Client: The site I'm interested in has a phenylalanine set among aliphatic side chains on the target's helices. The target is a hemerythrin HHE cation binding domain-containing protein from Cocleimonas, possibly just one domain of it.

Target sequence: MPSLKVFSHKKKTKELAKESANNTVSSKPSISNSNNLKNDINSILHTYDVSLIGALENDHIQIMALYRKALKQAREKDIVSLQLTLVEFATEFTNHIQIEDERLYSYLKMMASSKSSTEQKVVAKFSSEMKNISISIFSFLSQSPCIPVTEDNIEFFLEEFKQMGALLEERIEREEKILYPIYKSSRKVVDIS

Starting minibinder: MSKKELEERIEDAADAFARLMKKFTGQDDDEIKKEIEKFKEYFKAQIDYAFDLYDKRNKKKDE

Consultant: That is the target's Phe138, which the binder's first helix covers. The binder has 63 residues, so any higher number belongs to the target. Nothing here is measured: structures and binding outcomes alike come from a model.

Client: Is the mutant with leucine 20 to aspartate and threonine 25 to valine a better binder than the starting design?

Consultant: No, it's predicted to be far poorer. Leu20 rests on Ile97, Gln98 and Phe138, and Thr25 on Ile135; the mutant finds no reliable placement. A charge against that greasy patch is the likelier cause, though neither change is isolated.

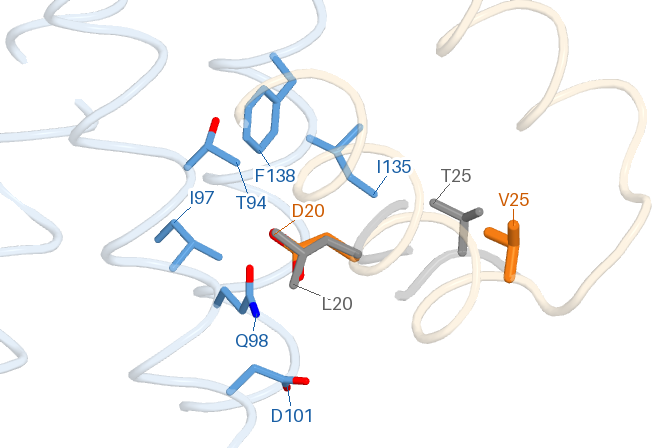
Leucine 20 to aspartate and threonine 25 to valine near Ile97, Ile135 and Phe138, with old side chains gray, new ones orange and target residues blue. These views use one predicted model apiece and draw its polar contacts as dashes; only those that persist from model to model count as bonds in the text.

Client: Do glutamate 41 to serine and tyrosine 42 to glutamate make it better or worse?

Consultant: Much worse, by prediction. Position 41 has little contact either way, but Tyr42 lies against Leu141, Ser144 and Cys146. Glu42 meets Pro148 instead and the binder shifts, suggesting the ring helps seat it.

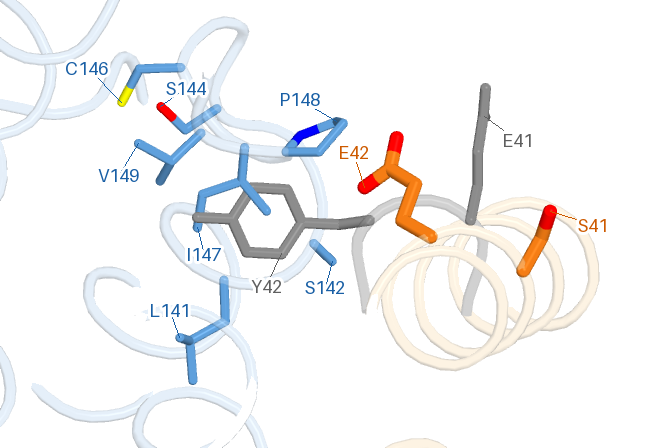
Tyrosine 42 to glutamate and glutamate 41 to serine beside Leu141, Cys146 and Pro148.

Client: Do threonine 25 to serine and alanine 45 to leucine weaken the hold?

Consultant: Yes, the predicted hold drops sharply, and no dependable complex emerges. Ala45 sits against Ile147 and Pro148, where leucine may be too bulky, while serine offers Ile135 less surface than threonine.

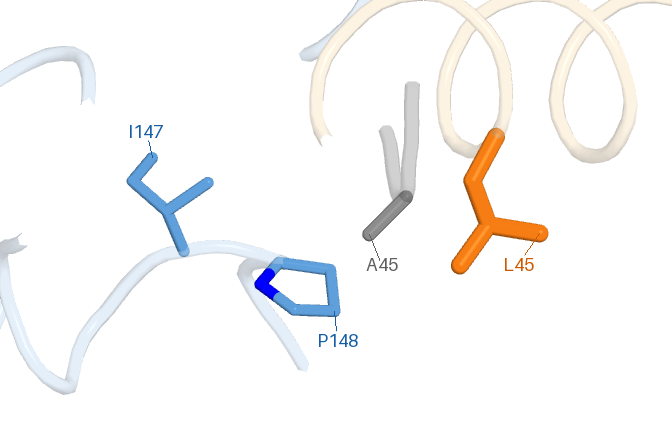
Alanine 45 to leucine beside Ile147 and Pro148.

Client: Do phenylalanine 24 to histidine, lysine 38 to asparagine, phenylalanine 43 to methionine and alanine 45 to tryptophan give a better binder?

Consultant: No, a far poorer one is predicted, with its position uncertain. Lys38 is peripheral, but Phe24 covers Ile97 and Ile135, and Phe43 covers Leu86 and Val87. Polarity at 24 or crowding at 45 could be responsible.

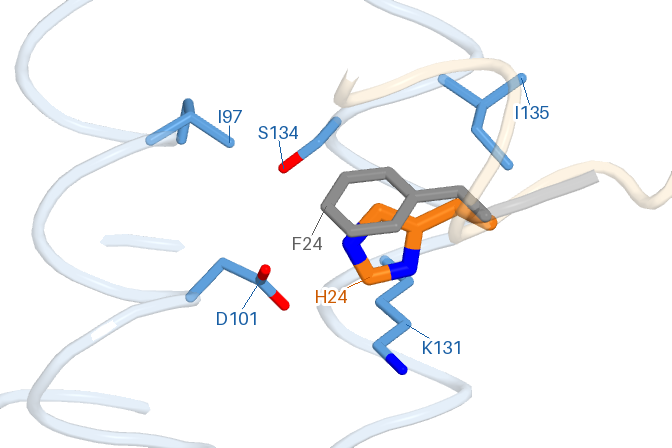
Phenylalanine 24 to histidine, overlaid on the earlier pose, near Ile97, Lys131 and Ile135.

Client: Is phenylalanine 39 to tyrosine alone better or worse?

Consultant: Much worse in the model. Either ring touches Ser142, but Ala45 leaves Ile147 and Pro148, and Gln46 loses its hydrogen bond to the Cys146 backbone. The contacts don't show why a hydroxyl does that.

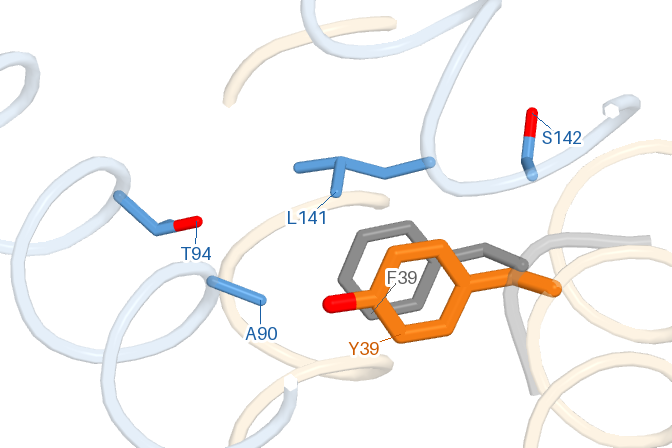
Phenylalanine 39 to tyrosine near Ala90, Thr94 and Ser142.

Client: Do arginine 9 to isoleucine and leucine 20 to isoleucine reduce the hold?

Consultant: Yes, greatly, the model says. Position 9 only grazes the target either way. Ile20 keeps leucine's partners and adds Thr94, yet Tyr49 and Ala50 lose contact with Gln83. The cause is unclear.

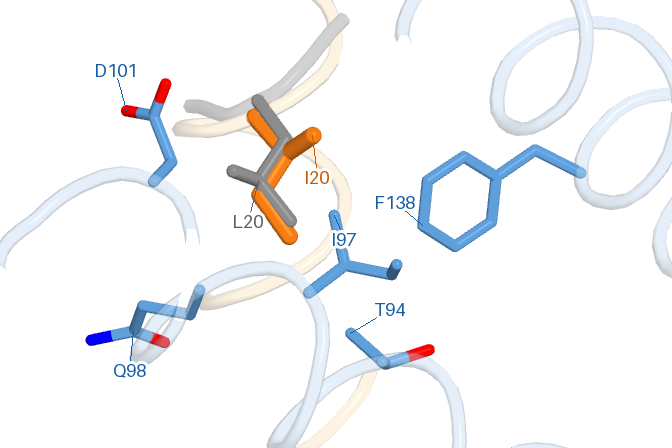
Leucine 20 to isoleucine among Thr94, Ile97, Gln98 and Phe138.

Client: Does the mutant with alanine 13 to histidine, lysine 23 to asparagine, lysine 38 to histidine and glutamine 46 to leucine beat the current lead?

Consultant: No, it's expected to bind far worse, and has no convincing placement. Asparagine cannot keep Lys23's salt bridge to Asp101, leucine cannot replace Gln46's hydrogen bonds to the Cys146 and Val149 backbone, and histidine may crowd Thr91 where Ala13 fits. Any of these could contribute.

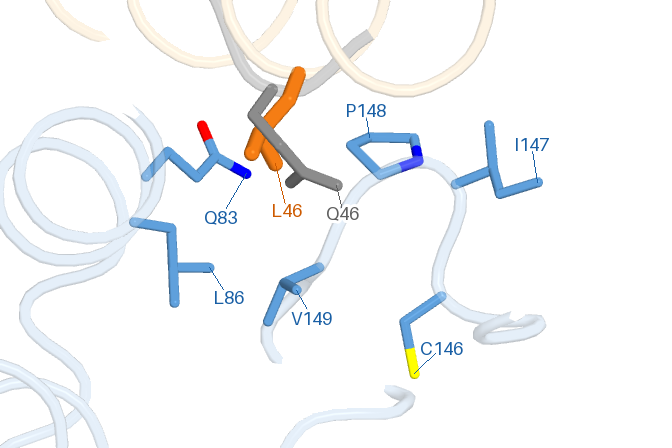
Glutamine 46 to leucine, overlaid on the earlier pose, near Gln83, Cys146 and Val149.

Client: Which way does phenylalanine 39 to asparagine move it?

Consultant: Toward much worse predicted binding, with no trustworthy pose. The ring against Ser142 gives way to a small polar group, so this position probably needs bulk.

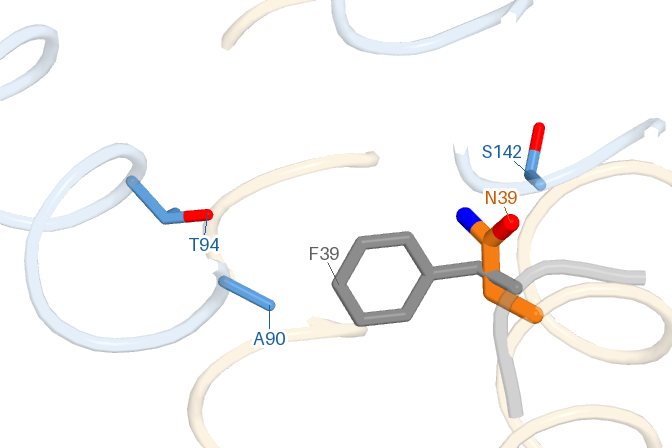
Phenylalanine 39 to asparagine, overlaid on the earlier pose, near Thr94 and Ser142.

Client: Do alanine 13 to threonine and phenylalanine 17 to isoleucine loosen the hold?

Consultant: No, the predicted hold is about the same. Thr13 hydrogen bonds to Thr91, which alanine only touches, Ile17 stays on Phe138, and both reach Thr94. Lost packing on the second helix may offset that. The starting design remains the lead.

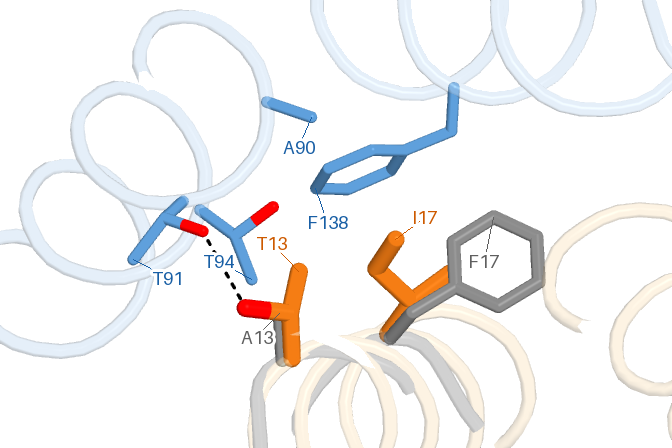
Alanine 13 to threonine and phenylalanine 17 to isoleucine near Thr91, Thr94 and Phe138, with the old binder overlaid on the new pose.

Client: Is it a better binder with isoleucine 10 to methionine, phenylalanine 39 to tyrosine, tyrosine 49 to aspartate and tyrosine 54 to methionine?

Consultant: No, it's computed to be far poorer. Met10 keeps Val87 and Met54 skims the surface, but Asp49 gives up tyrosine's packing on Ile79, Pro148 and Thr150. Ala45 again leaves the target's loop, as with Tyr39 alone, so that change may be enough to explain it.

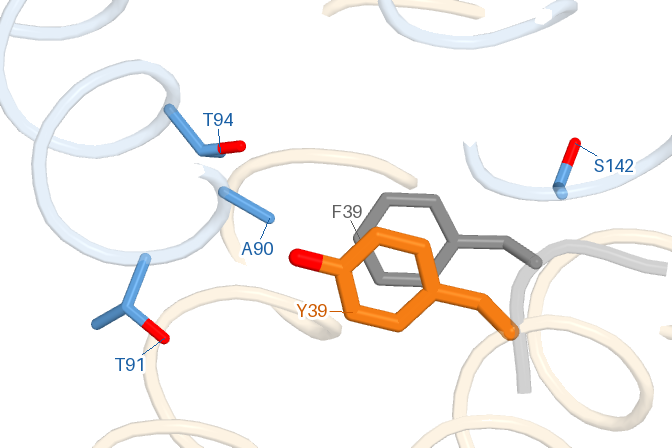
Phenylalanine 39 to tyrosine beside Ala90, Thr94 and Ser142.

Client: Better or worse with leucine 6 to arginine, alanine 13 to tyrosine, glutamate 35 to aspartate and tyrosine 42 to tryptophan?

Consultant: Far worse, by prediction, and without a settled pose. Larger rings may not fit where Ala13 meets Thr91 or Tyr42 meets Leu141. Arginine also brings charge near Leu84, and aspartate shortens the reach to Gln143, so no single cause stands out.

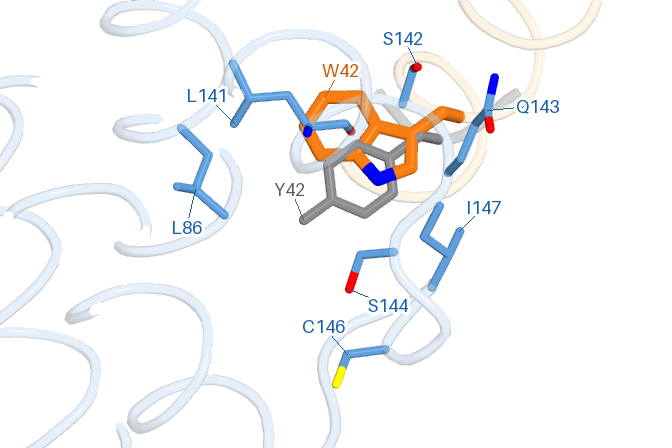
Tyrosine 42 to tryptophan near Leu141, Ser144 and Cys146.

Client: Is the hold reduced by leucine 6 to tyrosine, glutamate 35 to leucine, phenylalanine 39 to tyrosine and glutamine 46 to asparagine?

Consultant: No, the predicted hold becomes firmer, making this the current lead. Where Leu6 hardly reaches, Tyr6 lies on Leu84 and Val87 and hydrogen bonds to Glu88. Tyr39 now hydrogen bonds to Thr94 and the Ala90 backbone, and the unchanged Arg9 engages Thr91 and Glu92. These gains seem to outweigh the hydrogen bonds given up at 35 and 46. Since Tyr39 alone does badly, its effect evidently depends on the accompanying changes.

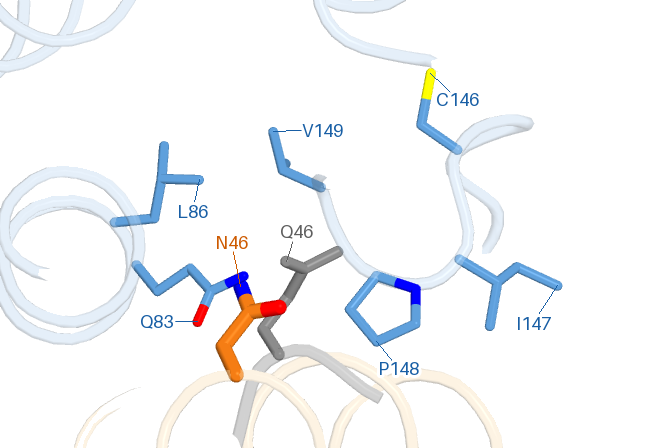
Glutamine 46 to asparagine near Gln83, Cys146 and Val149.

Client: Does alanine 16 to isoleucine improve on that lead?

Consultant: Yes, it's the better predicted binder and carries forward. Alanine touches only Gln98, while isoleucine also reaches Thr94, probably filling spare room with nonpolar surface.

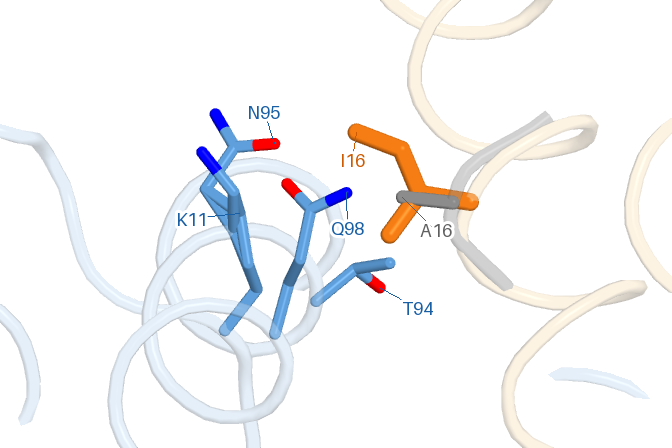
Alanine 16 to isoleucine near Thr94, Asn95 and Gln98.

Client: Does tyrosine 54 to leucine make it better or worse?

Consultant: Neither; it stays comparable in the model. Leucine reaches Val80 where tyrosine has no lasting contact, but this edge seems to matter little. The lead keeps Tyr54.

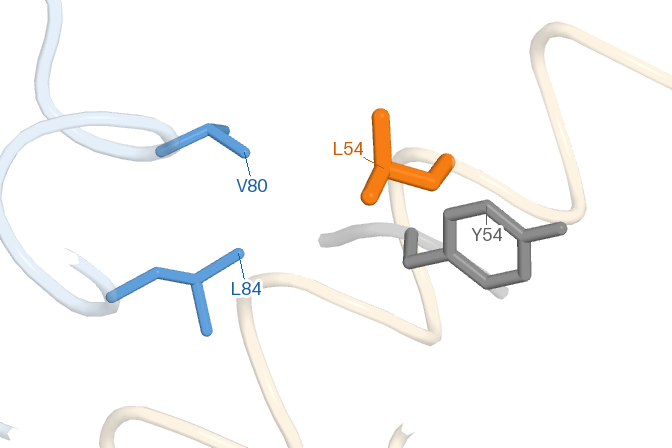
Tyrosine 54 to leucine near Val80 and Leu84.

Client: Do isoleucine 16 to valine, leucine 20 to lysine, phenylalanine 51 to glutamine and leucine 53 to methionine weaken the hold?

Consultant: Yes, the expected hold is greatly reduced. Val16 and Met53 keep their partners. Lys20 forms salt bridges with Asp101 and Glu102 but abandons Ile97 and Phe138, and Gln51 loses phenylalanine's contact with Leu84. The charge pairs apparently can't repay the lost hydrophobic packing.

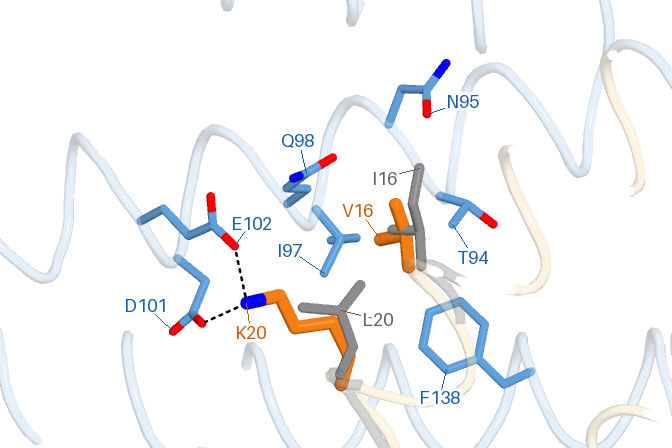
Leucine 20 to lysine and isoleucine 16 to valine near Thr94, Asp101, Glu102 and Phe138.

Client: Is the mutant with phenylalanine 43 to leucine and tyrosine 49 to alanine better than the current lead?

Consultant: Yes, it's predicted to bind better and takes the lead. Leu43 keeps Val87 and Ala90 but releases Leu86 and Leu141, and Ala49 retains only Pro148. Meanwhile Glu41 gains Ile147, and Ala45 regains Ile147 and Pro148. Smaller side chains may let the helix settle against the loop, though neither change is isolated.

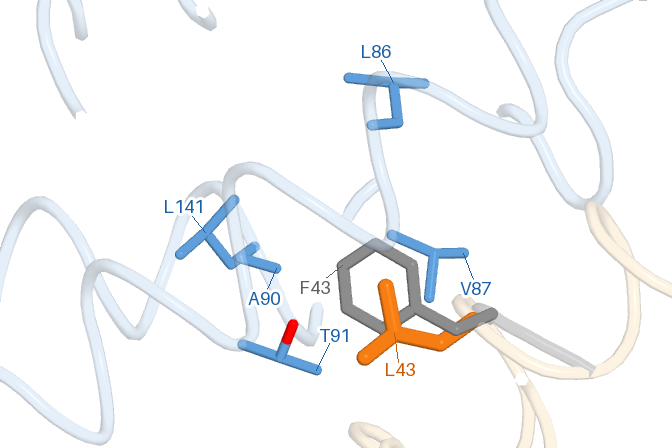
Phenylalanine 43 to leucine among Leu86, Val87, Ala90 and Leu141.

Client: Which design is best overall?

Consultant: That one, with a confidently modelled interface and far better predicted binding than the start. Its sequence is: MSKKEYEERIEDAADIFARLMKKFTGQDDDEIKKLIEKYKEYLKANIDAAFDLYDKRNKKKDE

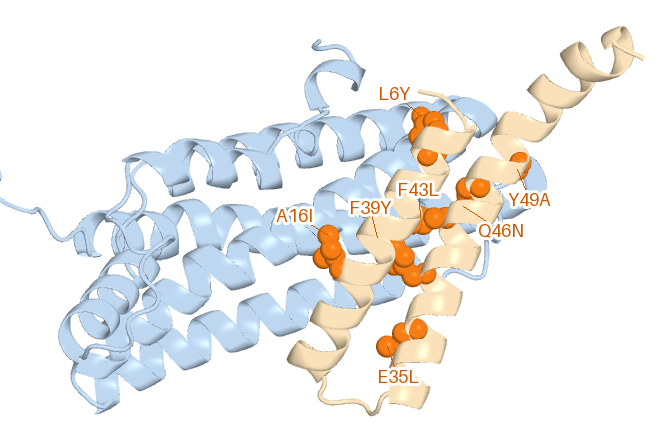
The final complex, with the target pale blue, the binder pale orange and side chains that differ from the start as orange spheres.

Client: So what does this target want from a binder?

Consultant: The predictions favor hydrophobic binder residues at 17, 20, 21 and 24 over the target's Ile97, Ile135 and Phe138, with Lys23 paired to Asp101 at the rim. Isoleucine at 16, against Thr94 and Gln98, is the one gain traced to a single change. Tyr6 and Arg9 suit the acidic Glu88 and Glu92, while Ile10, Leu43, Ile47 and Phe51 cover Leu84 and Val87 between them.

Toward the target's loop, they favor Tyr42, alanine at 45 and 49, and an amide at 46 that can reach the backbone. Position 39 appears to need a ring, with tyrosine succeeding only alongside the changes at 6, 35 and 46.

They argue against a small polar residue at 39. Charge at 20 or 42 and bulky side chains at 13 or 45 also look worth avoiding, although that evidence comes from combined changes.